The target is a bacterial DUF4440 domain-containing protein with this sequence: MEISRKDRETLERLEQELWDSDIDKERLQELLADDFFEFGRSGRVWYRENTLATTRQKKDTLSPLPELHIRLLDENIAQVTYDSAFSYDGIVEHTHRNSIWSRTTNGWELRFHQGTPFSLPPENQE

The starting binder is a nanobody of 118 residues: QVQLQESGGGLVQAGGSLRLSCAASAATVRNYDMGWYRQAPGKERAAAAAAIGGDRTYAADSVKGRFTISRDNAKNTVYLQMNSLKPEDTAVYYCAASGPLGLDGRYWGQGTQVTVSS

The predicted pose of the binder on its target:
């Protein structure tokens, strides 16, 4: 099943919005499904309430997000994958990322996010 | 911005103990995974020694049984109790915090030196 250009562009914008340090809590509530949860880079499971409770702060990023790979798993289910390279206090951290979005009558909602940390090999750090 | 300040490092003889403290500001430690990382002399990266998130703790195999991480939410502080210290525990110890999506990077303290002499 091939994703439409409109849906691809929508999901690219929505994924970028998750990393916007200026996103307000009401907007984040609209994006997160009621049963949202995530596997954090530490291996901790974060539930919707945890994600909503954390105060957003400016961070060094390599914004915009890198090229996102987006595919439909079903008519109303999309998977977004990418590698992030975010800088935290001068240290760049690399993460394989996976987001599952579901389409609802009110638009796309995030069901699941996962970050898996990784290290670049020394020869490939350029 | 989350700010972390370590204290309690120093010089100690092998077999001794130290307690490291990490005070947080601009963040509530209860809402973050908190960890202690250490970078031994000559290593490129700090390695995880212990972590606490929610009700769970972790300790690396090399320090298991000797190091205990704990959290005092009222003081917004995380501790690392280090017992039976060995010369190979010599390192700069860093407190770090990691949050959920949008904040799941790692925020580091400045580090505190622990030196274990034989």
């Amino acid at each position: 099943m091939e994703i439409s250009r409109k849906d691809r562009e929508t999901l690219e914008r929505l994924e970028q919005e998750l990393w916007d340090s200026d996103i307000d809590k009401e907007r984040l509530q609209e994006l997160l499904a009621d049963d949202f949860f995530e596997f954090g880079r530490s291996g901790r499971v974060w539930y919707r309430e945890n994600t909503l409770a954390t105060t957003r702060q400016k961070k060094d990023t390599l914004s915009p997000l890198p090229e996102l790979h987006i595919r439909l798993l079903d008519e109303n289910i999309a998977q977004v994958t990418y590698d992030s390279a975010f800088s935290y206090d001068g240290i760049v951290e690399h993460t394989h990322r996976n987001s599952i979005w579901s389409r609802t009558t009110n638009g796309w909602e995030l069901r699941f996010h996962q970050g898996t940390p990784f290290s670049l090999p020394p020869e490939n750090q350029e | 911005q989350v700010q972390l300040q370590e204290s309690g490092g120093g010089l100690v003889q092998a077999g001794g103990s130290l307690r490291l403290s990490c005070a947080a500001s601009a963040a509530t430690v209860r809402n973050y995974d908190m960890g202690w990382y250490r970078q031994a002399p000559g290593k490129e990266r700090a390695a995880a020694a212990a972590a606490i998130g929610g009700d769970r703790t972790y300790a690396a195999d090399s320090v298991k049984g000797r190091f205990t991480i704990s959290r005092d939410n009222a003081k917004n502080t995380v501790y690392l109790q280090m017992n039976s210290l060995k010369p190979e525990d010599t390192a700069v110890y860093y407190c770090a915090a990691s949050g959920p999506l949008g904040l799941d990077g790692r925020y580091w303290g400045q580090g505190t030196q622990v030196t274990v002499s034989s």

Both chains are numbered sequentially, without an antibody numbering scheme. All structures and outcomes here are computed predictions, plausible but untested by experiment.

The target's site combines the largely nonpolar Leu18, Trp19 and Trp46 with the charged Glu38, Arg41, Arg44, Arg56, Glu93 and Arg97. The nanobody meets it mainly through its CDR3 loop, with help from CDR1 and the framework.

## Mutant 1: G53K and Y107N

The binder's Gly53, in CDR2, grazes target Arg44, while its Tyr107, in CDR3, rests against target Tyr88. With lysine and asparagine in their places, predicted affinity falls, so the starting design stays. The mutant cannot be placed reliably on the target, and neither substitution can be singled out.

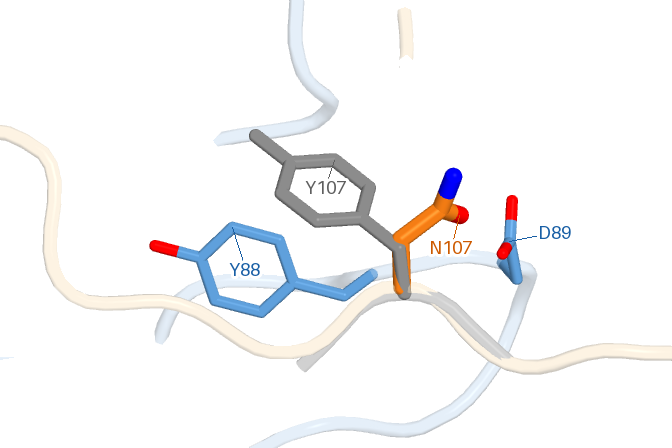
Y107N overlaid on the earlier pose near target Tyr88 and Asp89, with the old side chain gray, the new one orange and target residues blue. The close-ups each come from a single predicted structure, whose polar contacts are dashed; the discussion ignores those that don't recur across predictions.

## Mutant 2: L101A

Leu101 in CDR3 lies against target Leu18, Trp19 and His113, and its backbone hydrogen-bonds to target Glu38 and Arg56. Trimming it to alanine is predicted to destabilize the complex, and leucine is kept. No dependable pose emerges, but the loop probably needs a sizeable nonpolar side chain on this patch.

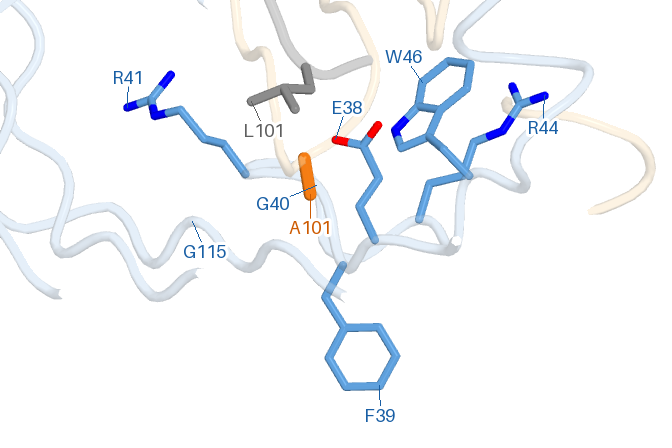
L101A overlaid on the earlier pose, near target Glu38, Arg41 and Trp46.

## Mutant 3: P100N

The ring of Pro100 in CDR3 contacts target Trp46, Thr51 and Thr54. Asparagine here lowers predicted affinity and is dropped. Its contacts are uncertain, though a flexible polar residue may replace neither the ring's packing nor its restraint on the backbone.

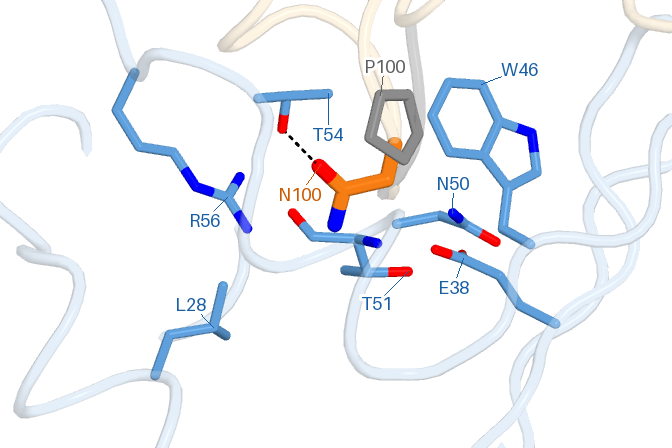
P100N with target Trp46, Thr51 and Thr54.

## Mutant 4: S98R and L103M

In CDR3, Ser98 only brushes target Trp46, and Leu103 leans on target Thr54 and Arg56. Together, the substitutions are predicted to stabilize the complex, giving a new best design so far.

Arg98 forms a salt bridge with target Glu93, despite lying near the positive target Arg41. Met103 contacts target Thr55 and Arg56, while binder Trp108 loses its packing against target Ile91. The salt bridge is a plausible contributor, but the two substitutions cannot be separated here.

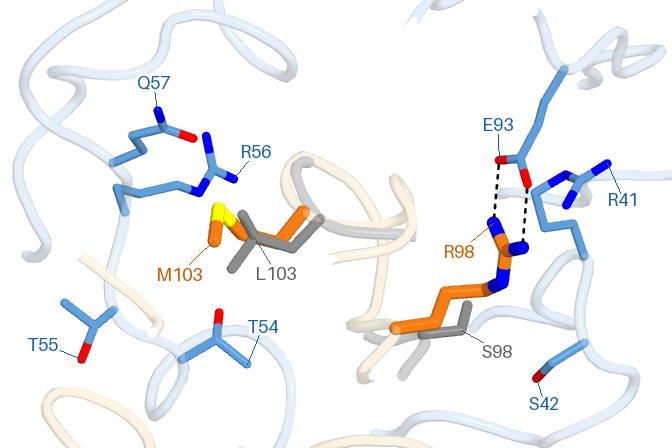
S98R and L103M with target Arg41, Thr55, Arg56 and Glu93.

## Mutant 5: R30S

Arg30 in CDR1 hydrogen-bonds through its backbone to target Arg44. Predicted affinity rises with serine, which is carried forward. The backbone bond survives, and the neighboring binder Asn31 now packs against target Asn50 and bonds to its backbone. A smaller, uncharged residue may let CDR1 settle more closely.

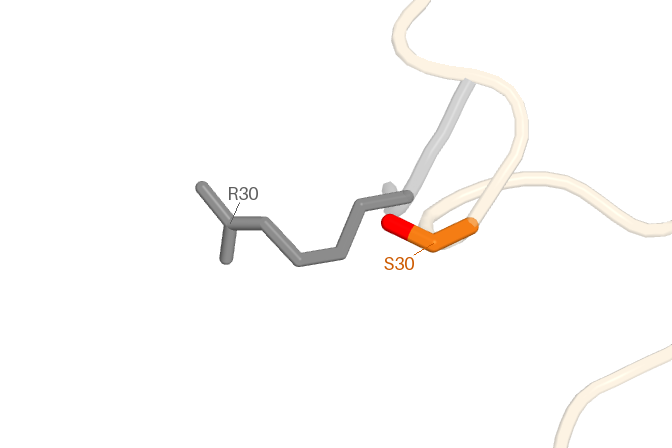
R30S, with no target residue near enough to be drawn.

## Mutant 6: N31T and G105V

Asn31 in CDR1 has packing and hydrogen bonds with target Asn50, plus a backbone bond to target Trp46. Gly105 in CDR3 skims target Tyr88. Predicted affinity falls sharply for the pair, and both are discarded.

The mutant has no trustworthy pose. Threonine might miss asparagine's hydrogen bonds, or valine might strain a turn that suits glycine.

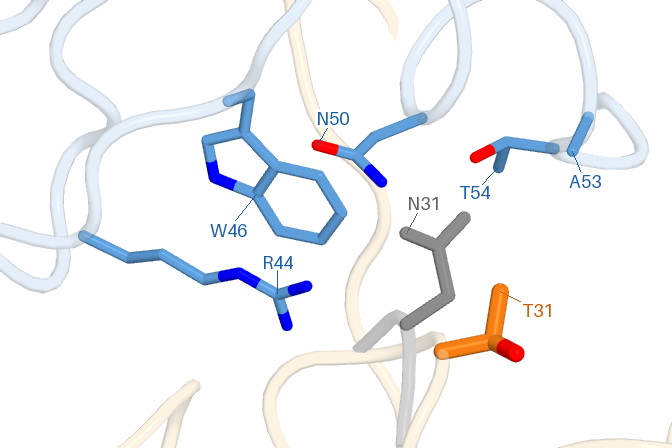
N31T with target Arg44, Trp46 and Asn50.

## Mutant 7: R98T and L101S

Binder Arg98 pairs with target Glu93 and lies along target Arg41, while binder Leu101 covers target Leu18, Trp19 and His113. Changing both is predicted to destabilize the complex greatly, so the best design so far stands.

The nanobody shifts. Thr98 scarcely reaches the target, Ser101 makes a backbone bond to target Arg97, and binder Met103 moves onto target Leu18 and Trp19. That move apparently cannot offset losing the salt bridge and the leucine together.

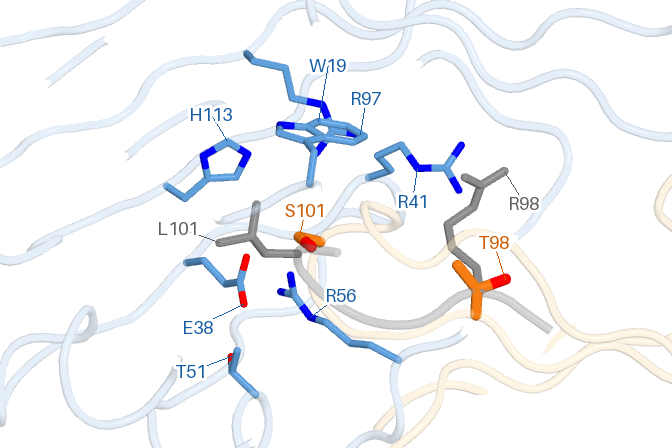
R98T and L101S with target Trp19, Arg41, Arg97 and His113.

## Mutant 8: P100G and G102F

Binder Pro100 sits against target Trp46, Thr51 and Thr54, and Gly102, also in CDR3, has only faint contact with target Leu18, Trp19 and Arg56. This pair brings a large fall in predicted affinity and is set aside.

Phe102 reaches target Leu18, but Gly100 retains little contact, and binder Val2 lets go of target Gln57. Either the missing proline or the added aromatic bulk could be responsible.

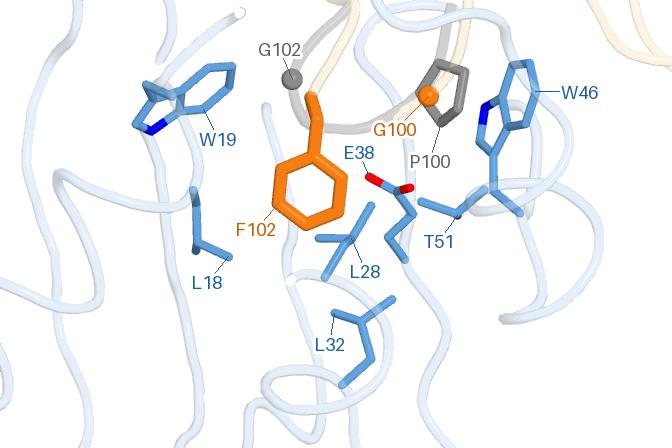
P100G and G102F with target Leu18, Trp19, Trp46 and Thr51.

## Mutant 9: P100G

Here glycine alone replaces the binder proline that meets target Trp46, Thr51 and Thr54. Predicted affinity again falls steeply, and proline stays.

Gly100 merely grazes target Glu38 and Trp46, while binder Val2 and Asn31 lose hydrogen bonds to target Gln57 and Asn50, respectively. In this design, proline's packing and stiffness seem to hold the loop in place. Since P100G suffices for a large loss, the effect of G102F remains unresolved.

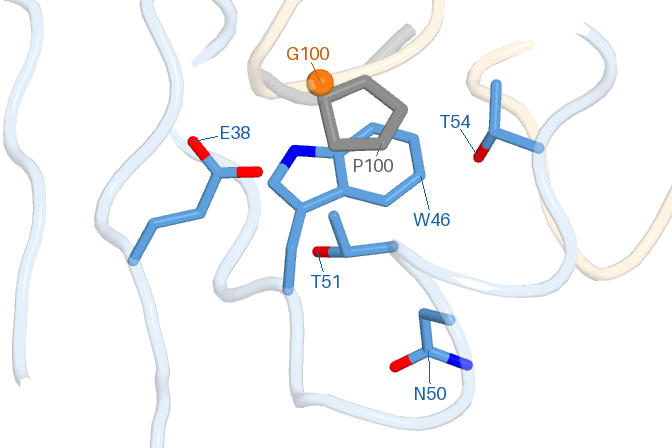
P100G with target Glu38, Trp46, Thr51 and Thr54.

## Mutant 10: R98F

Phenylalanine replaces binder Arg98, which lies near both an opposite charge, target Glu93, and a like charge, target Arg41. The substitution is predicted to destabilize the complex severely and is not kept.

Phe98 rests on target Ser42, the salt bridge is gone, and binder Asn31 separates from target Asn50. Pairing with Glu93 probably outweighs any repulsion from Arg41.

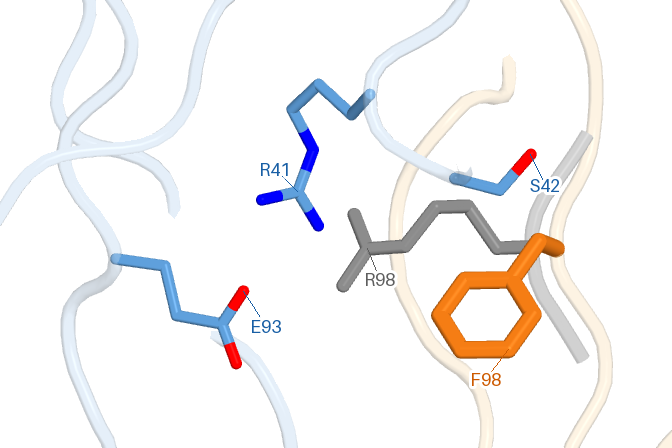
R98F with target Arg41, Ser42 and Glu93.

## Mutant 11: D104S

Asp104 in CDR3 touches target Trp19 and forms a salt bridge with target Arg97. Serine leaves predicted affinity about level, so aspartate remains.

Ser104 contacts target Trp19 and Phe86. Binder Tyr32 and Tyr107 gain hydrogen bonds to the target backbone, while binder Val2 loses target Gln57. The gains may balance the losses, including that of the salt bridge.

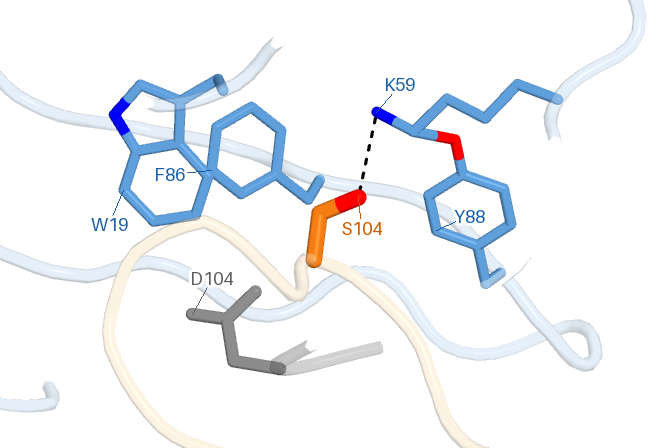
D104S near target Trp19, Phe86 and Tyr88, with the old binder overlaid on the new pose.

## Mutant 12: G102Y

Binder Gly102, just within reach of target Leu18, Trp19 and Arg56, becomes tyrosine. Predicted affinity falls a long way, and the mutant is dropped.

Tyr102 lies against target Leu28 and Thr51, while binder Leu101 loses its backbone bond to target Arg56 and binder Met103 loses its packing there. The large, rigid ring probably displaces its neighbors.

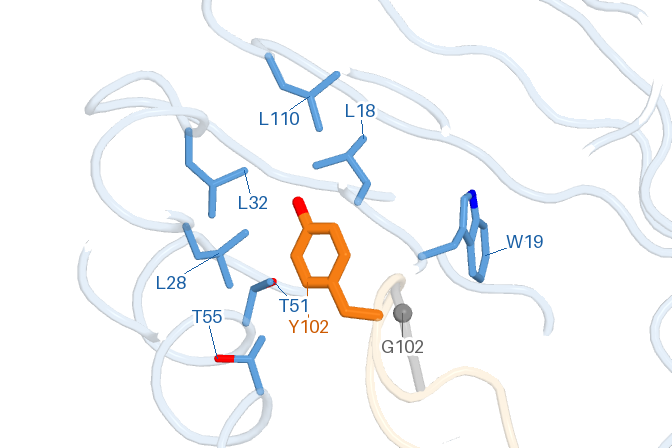
G102Y with target Leu18, Trp19, Leu28 and Thr51.

## Mutant 13: G102L

The same glycine, with its light contact to target Leu18, Trp19 and Arg56, now becomes leucine. This is predicted to stabilize the complex, and the mutant becomes the best design so far.

The nanobody repositions. Leu102 nestles among target Trp19, Phe36, Leu110 and His113, and its backbone bonds to target Glu38 and Arg56, much as Leu101's did. Binder Leu101 moves to target Gly40, Arg41 and Gly115, while binder Val2 and Asn31 give up contacts. Leucine, smaller than tyrosine and lacking its hydroxyl, seems to fit this hydrophobic pocket better.

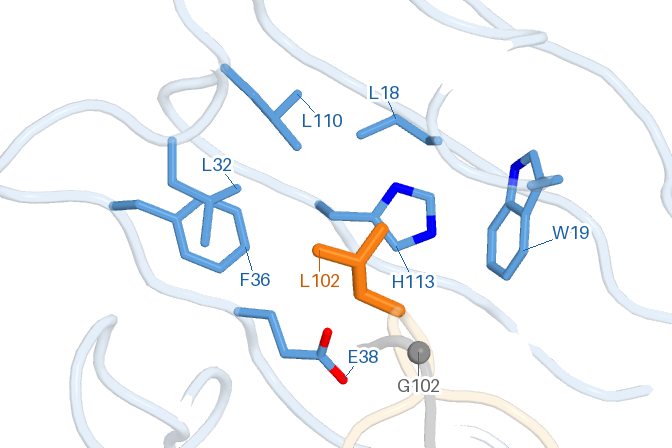
G102L among target Trp19, Phe36, Leu110 and His113, with the old binder overlaid on the new pose.

## Mutant 14: L101A with Leu102 present

Binder Leu101 now lies over target Gly40, Arg41 and Gly115, with backbone bonds to target Glu38 and Arg97. This time alanine hardly changes predicted affinity, and leucine is retained.

Ala101 keeps both backbone bonds, and binder Asn31 regains target Asn50. The likely difference from mutant 2 is that Leu102 now supplies the hydrophobic anchor. A substitution's effect can change once its neighbors change.

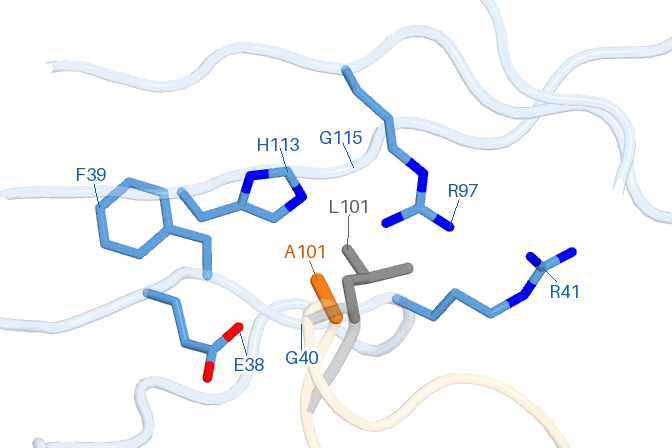
L101A with target Glu38, Gly40, Arg41, Arg97 and Gly115.

## Mutant 15: P100G and L101A

Binder Pro100 still meets target Trp46, Thr51 and Thr54, and binder Leu101 covers target Gly40, Arg41 and Gly115. With both reduced, predicted affinity is about the same, and neither substitution is adopted.

Gly100 makes only slight contact, and Ala101 keeps its backbone bonds. Binder Asp104 gains a backbone bond to target Gln57, and binder Tyr107 packs against target Arg56. Anchoring by Leu102 may make proline less necessary, although P100G is not tested alone in this setting.

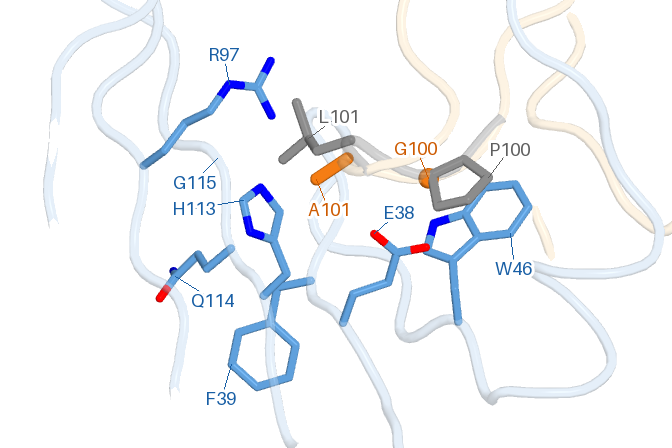
P100G and L101A with target Glu38, Trp46, Arg97 and Gly115.

## The resulting design

The best design overall carries R30S, S98R, G102L and L103M, and its predicted affinity is far above that of the start: QVQLQESGGGLVQAGGSLRLSCAASAATVSNYDMGWYRQAPGKERAAAAAAIGGDRTYAADSVKGRFTISRDNAKNTVYLQMNSLKPEDTAVYYCAARGPLLMDGRYWGQGTQVTVSS

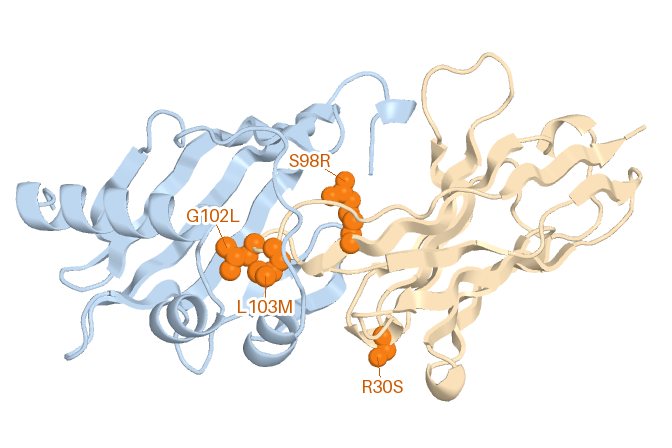
The whole final complex, with the target pale blue, the binder pale orange and the side chains that differ from the start as orange spheres.

## What this target wants

The predictions favor a CDR3 leucine against target Trp19 and His113, best placed at position 102, where it also reaches target Phe36 and Leu110. They favor arginine at binder position 98, paired with target Glu93, and serine over arginine at position 30. Binder Met103 packs against the target, but its own contribution is never isolated. Binder Tyr32, Asp33 and Tyr107 add polar contacts in the confidently modelled final interface.

The predictions argue against tyrosine at 102, phenylalanine at 98, and the pairs G53K with Y107N and N31T with G105V. Serine at 104 is tolerated in the one design where it is tried. Pro100 and Leu101 are best preserved while position 102 is glycine, and they appear replaceable only once Leu102 occupies the pocket.